A helix lying beside a β-strand poses a mixed chemical problem: a binder must cover greasy side chains while finding hydrogen-bond partners for the polar groups around them. The target here, a bacterial OmpA-like domain-containing protein, offered such a site to a nanobody. Every statement about binding rests on predicted structures, and nothing was measured.

Target sequence: MGVIRQISQVLQQESGMNLKIVGHTDADGSDENNLALSQKRAEAVKNALVSVYGIDANRLRAEGKGETEPVADNTTTDGKAQNRRVEFIKI

Starting nanobody: QVQLQESGGGLVQPGGSLRLSCAASGSLSGIDGMGWYRQAPGKQRELVAAIFSESATLYADSVKGRFTISRDNAKNTVYLQMNSLKPEDTAVYYCTAMDLGSGGNYWGQGTQVTVSS

Co-folded model of the target and the binder:
Amino acid sequence: MGVIRQISQVLQQESGMNLKIVGHTDADGSDENNLALSQKRAEAVKNALVSVYGIDANRLRAEGKGETEPVADNTTTDGKAQNRRVEFIKI
Amino acid sequence: QVQLQESGGGLVQPGGSLRLSCAASGSLSGIDGMGWYRQAPGKQRELVAAIFSESATLYADSVKGRFTISRDNAKNTVYLQMNSLKPEDTAVYYCTAMDLGSGGNYWGQGTQVTVSS
């Protein structure tokens, strides 16, 4: 909720900016399920930006990476929590 | 009123690292998103990285994998760890803070980063 509003403000301030929305998981579960889950989460963020904040869908690409791009240790509770994330990339 | 103080810029060789800091002070209750823009001579100012609620991050594609943004909420400070620096990273780096209420931004004075052999 707060993050989606904040991203919408950035997109409105930067009218030429396009974003890739990238979903990630920790390493628990299967690769296939994690890829599907991460894709679904990224699409939900895109859909909220479009439907709630009126961002042009052509400015947004949603992508899931599953567990393939960890930023922290998947063997610890804190590391797994850090890996369960959505990232935004200006393209 | 919010004040932003950048530090950590300087001269570094290609492949080197720098860590920028931005400390926020003043009336912070409406401040949530913080980040870094940069402007090289003759170019438009561009977003480099931002960090938002729940540690959500935004990176420019050109810096993804090399730069890491982080926040210390206890110190109201945002950091930009810049690794594998390239000459094209040379710019003045500006800290910014998003005011959730007004929808506007606060800006620091900028800190120079120069990557040169």

Numbering runs sequentially along each chain, without an antibody scheme. At the start, the nanobody's CDR2 paired with the target strand at Phe88 and Lys90, while all three CDRs met the helix running through Val3 to Gln13. Mutated residues always belong to the nanobody, and their contact partners to the target.

The first design changed Phe52 to Tyr in CDR2 and Met98 to Trp in CDR3. Phe52 had rested against Gln6, Ile7 and Val10, and Met98 against Gln9. The pair scored far below the start, with no reliable binding arrangement. Added bulk may have crowded the helix, but neither mutation could be blamed alone.

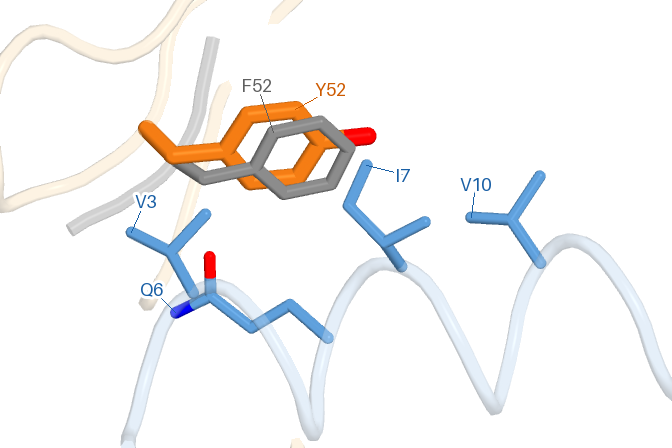
Phe52 to Tyr near Val3, Gln6, Ile7 and Val10, with the old side chain gray, the new one orange and target residues blue. Here and below, any dashes link polar atoms that lie close in one sampled model; the discussion ignores those that don't recur across predictions.

Leu58 in CDR2 lay against the target's Leu19 and Phe88. Changing Leu58 to Gln sent computed binding sharply down and left the docking uncertain. A polar amide probably suited this hydrophobic patch poorly.

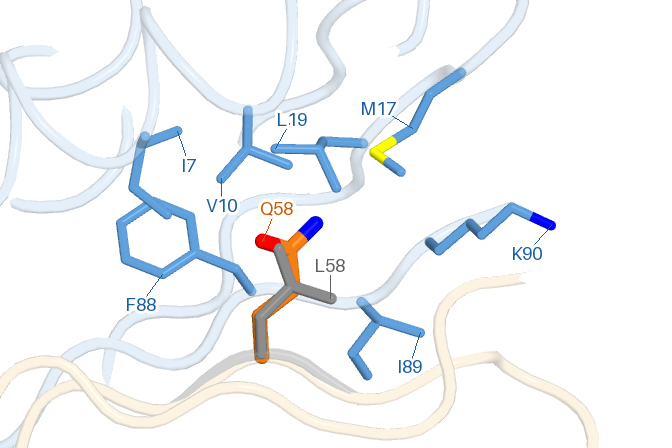
Leu58 to Gln, overlaid on the earlier pose, near Leu19 and Phe88.

In CDR3, Leu100 to Phe came with Gly101 to Val. Leu100 had touched Arg5, while Gly101 had no steady partner. This design scored above the start and became the current lead. Phe100 covered Gln6 and Gln9, and its backbone hydrogen-bonded to Arg5. Val101 made no lasting contact, so the ring was the likelier contributor, though valine could have stiffened the loop.

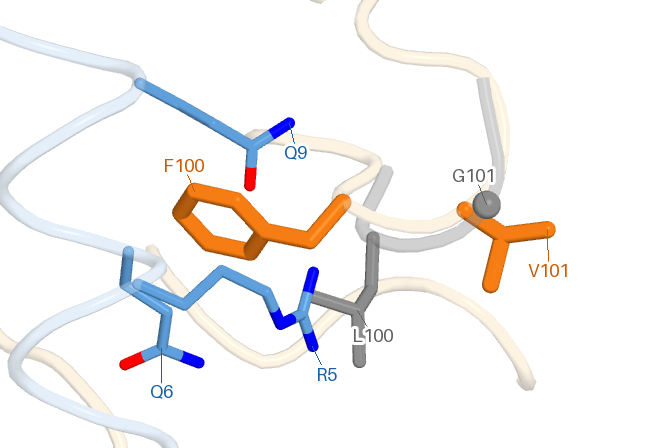
Leu100 to Phe and Gly101 to Val, with Arg5, Gln6 and Gln9.

Next came Phe100 to His, replacing the ring that met Arg5, Gln6 and Gln9. Computed binding went up, and this became the current lead. His100 lay against Arg5, the nanobody's Asp32 gained a salt bridge to that arginine, and Met98 reached Val10. A smaller, polar ring may have fitted this polar stretch of helix better.

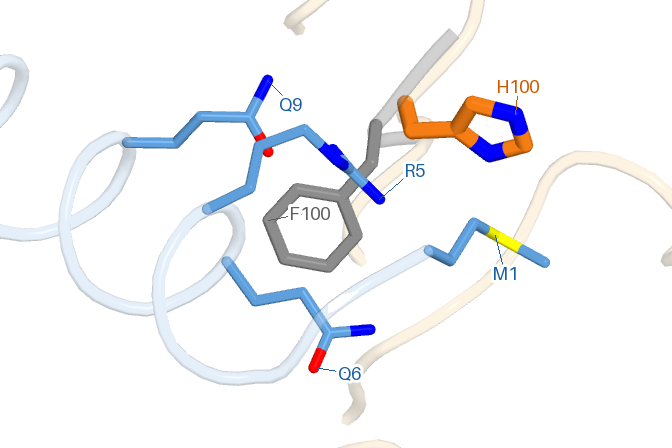
Phe100 to His beside Arg5, Gln6 and Gln9.

Thr57 in CDR2 shared a backbone hydrogen bond with Phe88. Thr57 to Ile was predicted to impair binding. That bond survived, but the nanobody's Gly103 lost its bond to Gln13, hinting at a shift in the wider fit.

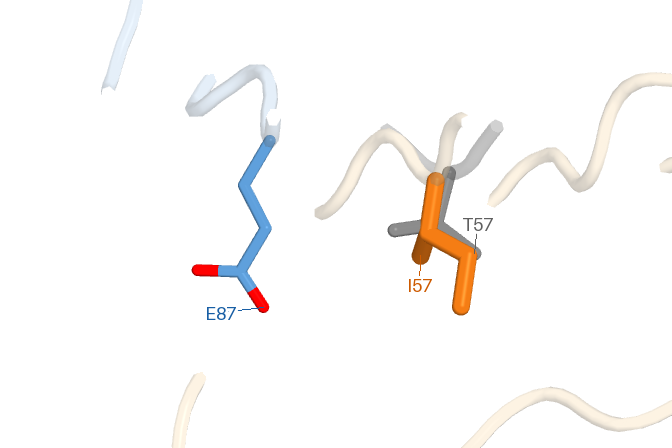
Thr57 to Ile beside Glu87.

Phe52 to Leu removed the aromatic ring from Gln6, Ile7 and Val10. The design scored far below the current lead. Leucine kept Gln6 and Ile7 but missed Val10, and the bond from Gly103 to Gln13 vanished. This spot seemed to need a broad, flat side chain.

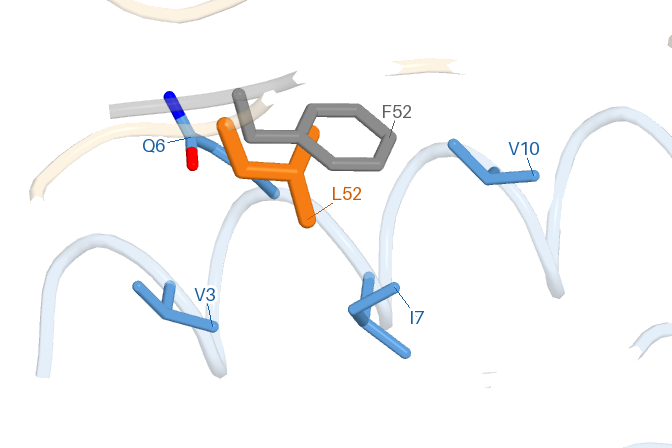
Phe52 to Leu near Val3, Gln6, Ile7 and Val10.

Leu58 to His put a ring where leucine had met Leu19 and Phe88. It was predicted to destabilize the complex greatly, and no dependable pose emerged. As with glutamine, polarity was a likely cause.

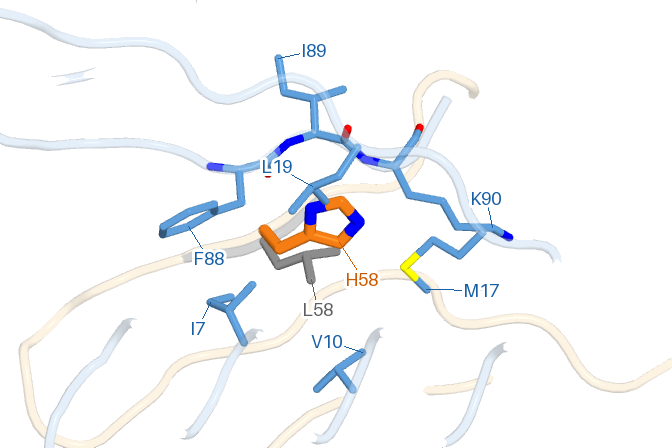
Leu58 to His, overlaid on the earlier pose, near Leu19 and Phe88.

Another design combined Leu58 to Thr, at the same patch, with Tyr59 to Arg, whose backbone had paired with Phe88 and Lys90. Computed binding fell steeply, and the nanobody could not be placed with confidence. Threonine offered less hydrophobic surface and arginine brought positive charge near Lys90, so either could have been responsible.

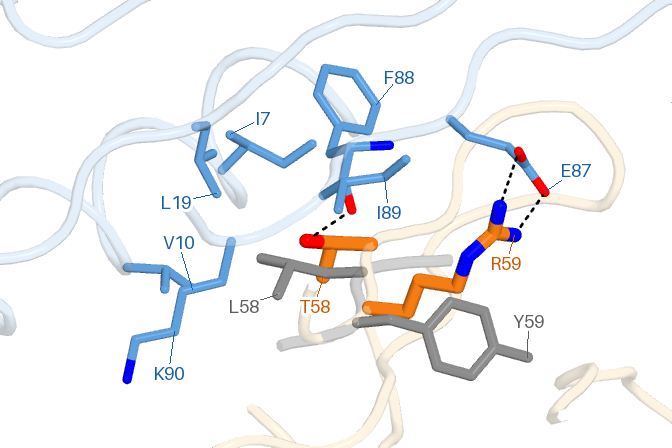
Leu58 to Thr and Tyr59 to Arg near Leu19, Phe88 and Lys90.

Ala56 to Leu enlarged a CDR2 residue that touched Val3. The result scored far below the current lead and had no trustworthy pose. Leucine was perhaps too long for the space between helix and strand.

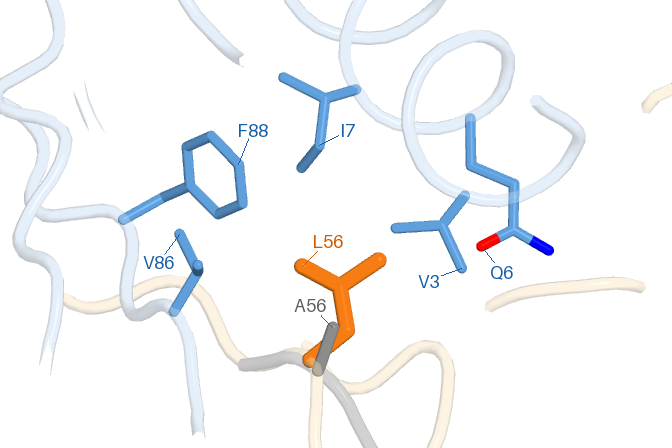
Ala56 to Leu among Val3, Ile7, Val86 and Phe88.

Phe52 to Tyr, against Gln6, Ile7 and Val10, was then paired with Leu58 to Arg, against Leu19 and Phe88. Together they were predicted to impair binding severely, leaving the docking unresolved. Given the earlier results at position 58, a charge on that hydrophobic patch could have been enough, so little was learned about tyrosine.

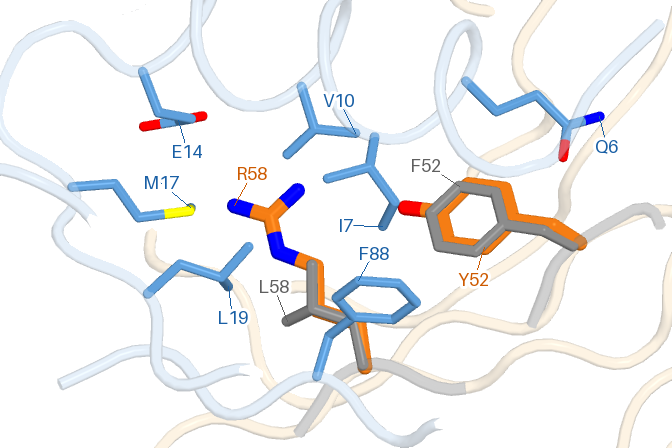
Leu58 to Arg and Phe52 to Tyr, overlaid on the earlier pose, near Gln6, Ile7, Leu19 and Phe88.

Asn105 in CDR3 only grazed Gln13 in the current lead. With Asn105 to His, computed binding went down. Histidine lay against Gln13 and hydrogen-bonded to it, but Gly103 lost its own bond there and Met98 left Val10. The new contact apparently cost more than it returned.

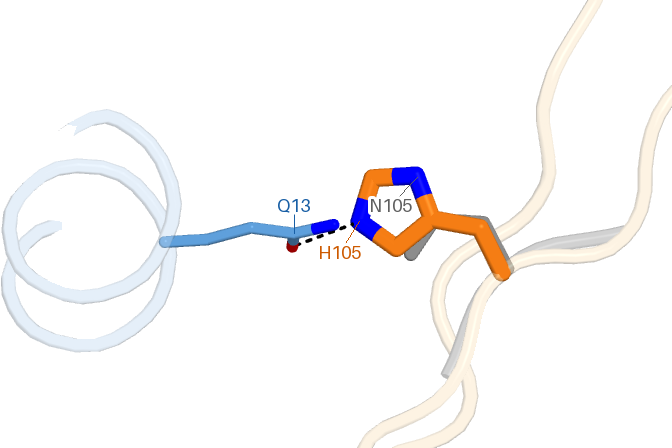
Asn105 to His beside Gln13.

Asp32 to Gly in CDR1 was combined with Phe52 to Tyr. Asp32 had held the salt bridge to Arg5 and touched Gln6, while Phe52 covered Gln6, Ile7 and Val10. This design scored far above the current lead and replaced it. Tyr52 met Val3, Gln6 and Ile7, and Gly32 only brushed Gln6. The nanobody's Gly33 gained a backbone hydrogen bond to Gln6, Ser55 reached Arg85 and Leu47 touched Met17, while Leu58 slipped off Leu19. Removing the aspartate may have let the helix settle differently, although neither mutation was tested alone. The earlier poor results with Tyr52 may thus have reflected its companions.

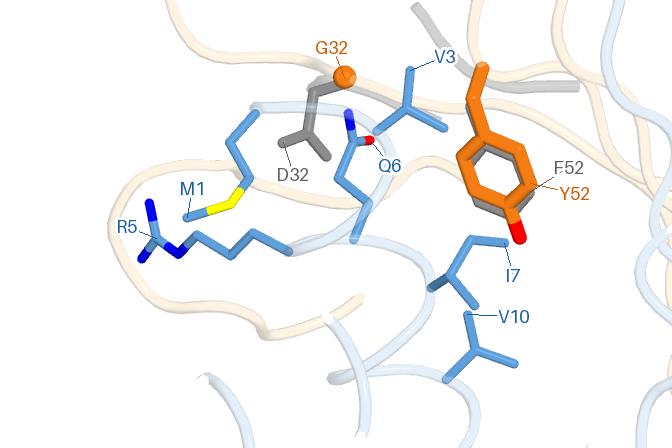
Phe52 to Tyr and Asp32 to Gly near Val3, Arg5, Gln6 and Ile7.

Leu58, now resting on Phe88, and Tyr59, still paired with Phe88 and Lys90, were mutated together: Leu58 to Ile and Tyr59 to Asn. Computed binding went down sharply. Ile58 touched Ile7 and Phe88, and Asn59 kept the backbone pairing, but the nanobody's Thr57 lost its backbone bond to Val86. Altered branching or loss of the ring may have loosened the strand.

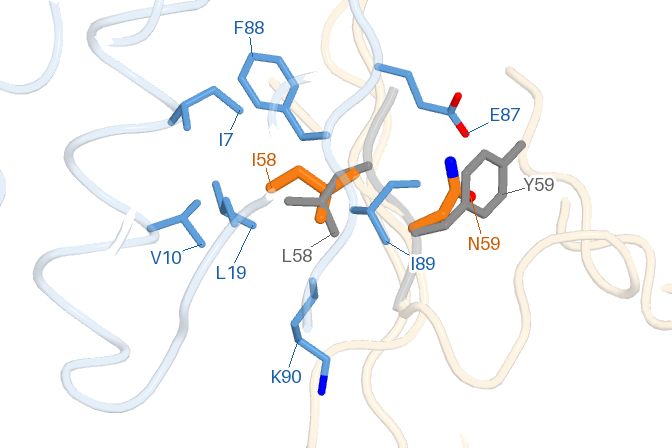
Leu58 to Ile and Tyr59 to Asn near Ile7, Phe88 and Lys90.

Tyr59 to Glu changed that strand-pairing residue alone. The mutation was predicted to destabilize the complex strongly. The nanobody docked differently, with the backbone of Glu59 bonded to Gln6 instead of Phe88 and Lys90. Although tyrosine bonded through its backbone, its ring probably helped hold CDR2 in shape.

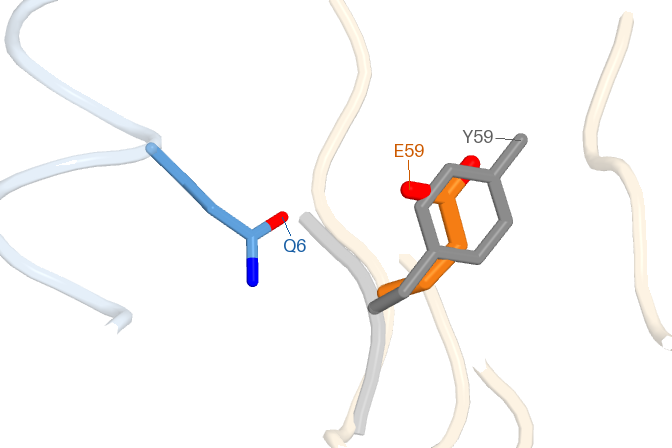
Tyr59 to Glu near Gln6, with the old binder overlaid on the new pose.

Ser53 in CDR2 lay just within reach of Val3. Ser53 to Leu scored far below the current lead. Leucine only skimmed Val3 and Gln6. Despite some gains elsewhere, Tyr52 left Val3, and framework residues Glu46 and Leu47 lost a salt bridge and a backbone bond to Lys90. The extra bulk may have tilted the nanobody.

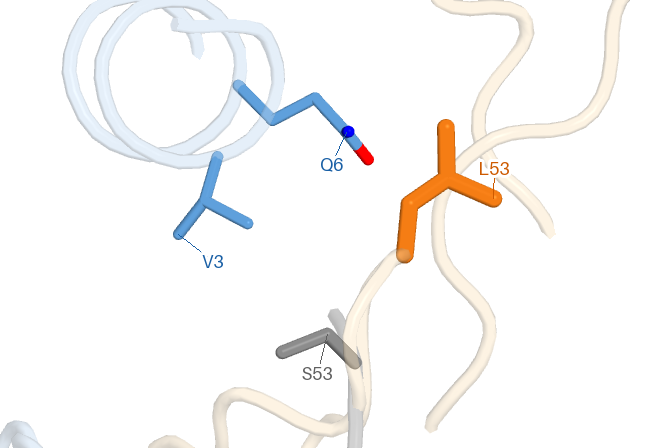
Ser53 to Leu near Val3 and Gln6.

Gly32 to Asn and Gly103 to Leu added side chains where one glycine brushed Gln6 and the other bonded to Gln13. They were predicted to impair binding greatly. Asn32 made a backbone bond to Gln6, but Gly33 lost its own. Leu103 gave up Gln13 for faint contact with Gln9, and Glu46 and Leu47 released Lys90. Either glycine might have been needed for close approach or loop shape.

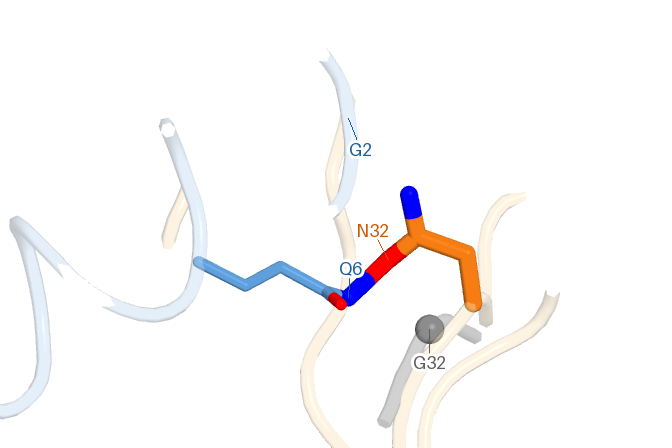
Gly32 to Asn near Gly2 and Gln6.

Ser55 to Phe was paired with Ala56 to Val in CDR2. Ser55 had touched Arg85 and backbone-bonded to Val86, and Ala56 had met Val3. Computed binding was essentially unchanged, so the current lead stayed. Phe55 kept the backbone bond and traded Arg85 for Ala81, while Val56 added Phe88. In this setting, compact valine apparently fitted where leucine had not.

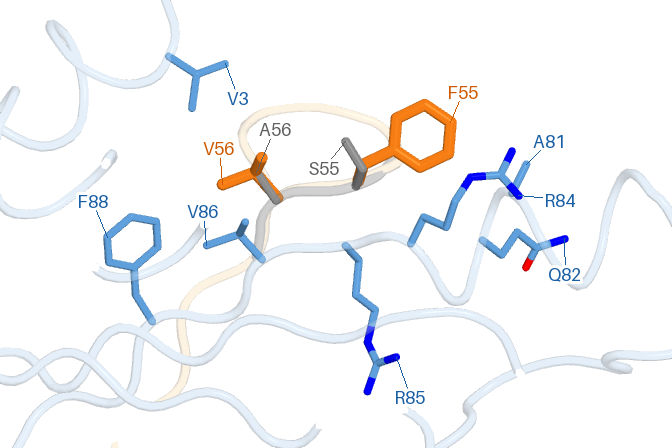
Ser55 to Phe and Ala56 to Val near Val3, Ala81, Arg85 and Phe88.

The best design overall carried Asp32 to Gly, Phe52 to Tyr, Leu100 to His and Gly101 to Val. It scored far above the start, with a confidently predicted interface.

Final nanobody: QVQLQESGGGLVQPGGSLRLSCAASGSLSGIGGMGWYRQAPGKQRELVAAIYSESATLYADSVKGRFTISRDNAKNTVYLQMNSLKPEDTAVYYCTAMDHVSGGNYWGQGTQVTVSS

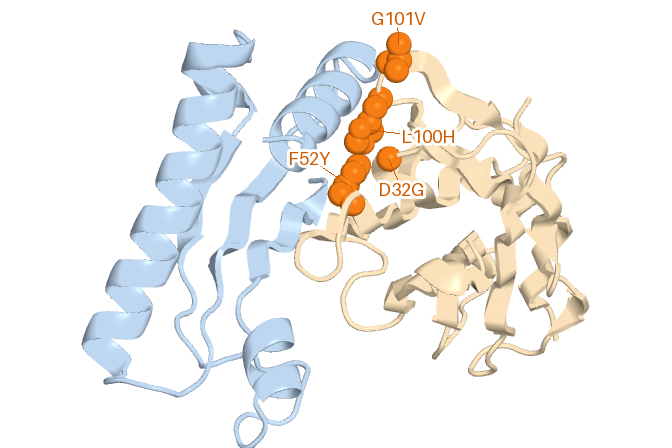
The final complex, with the target pale blue, the nanobody pale orange and side chains differing from the start as orange spheres.

The predictions favored a binder that paired its backbone, through residues 55, 57, 59 and 61, with the target's Val86, Phe88 and Lys90, flanked by salt bridges from Glu46 to Lys90 and Lys64 to Glu87. Along that strand they preferred Thr57, Tyr59 and hydrophobic Leu58 against Phe88. On the helix they favored an aromatic ring at 52, best as tyrosine together with Gly32, histidine at 100 beside Arg5, and backbone bonds from Gly33 to Gln6 and Gly103 to Gln13. They argued against polar or charged residues at 58, losing the rings at 52 or 59, leucine's bulk at 53 or 56, and new contacts that displaced existing backbone hydrogen bonds.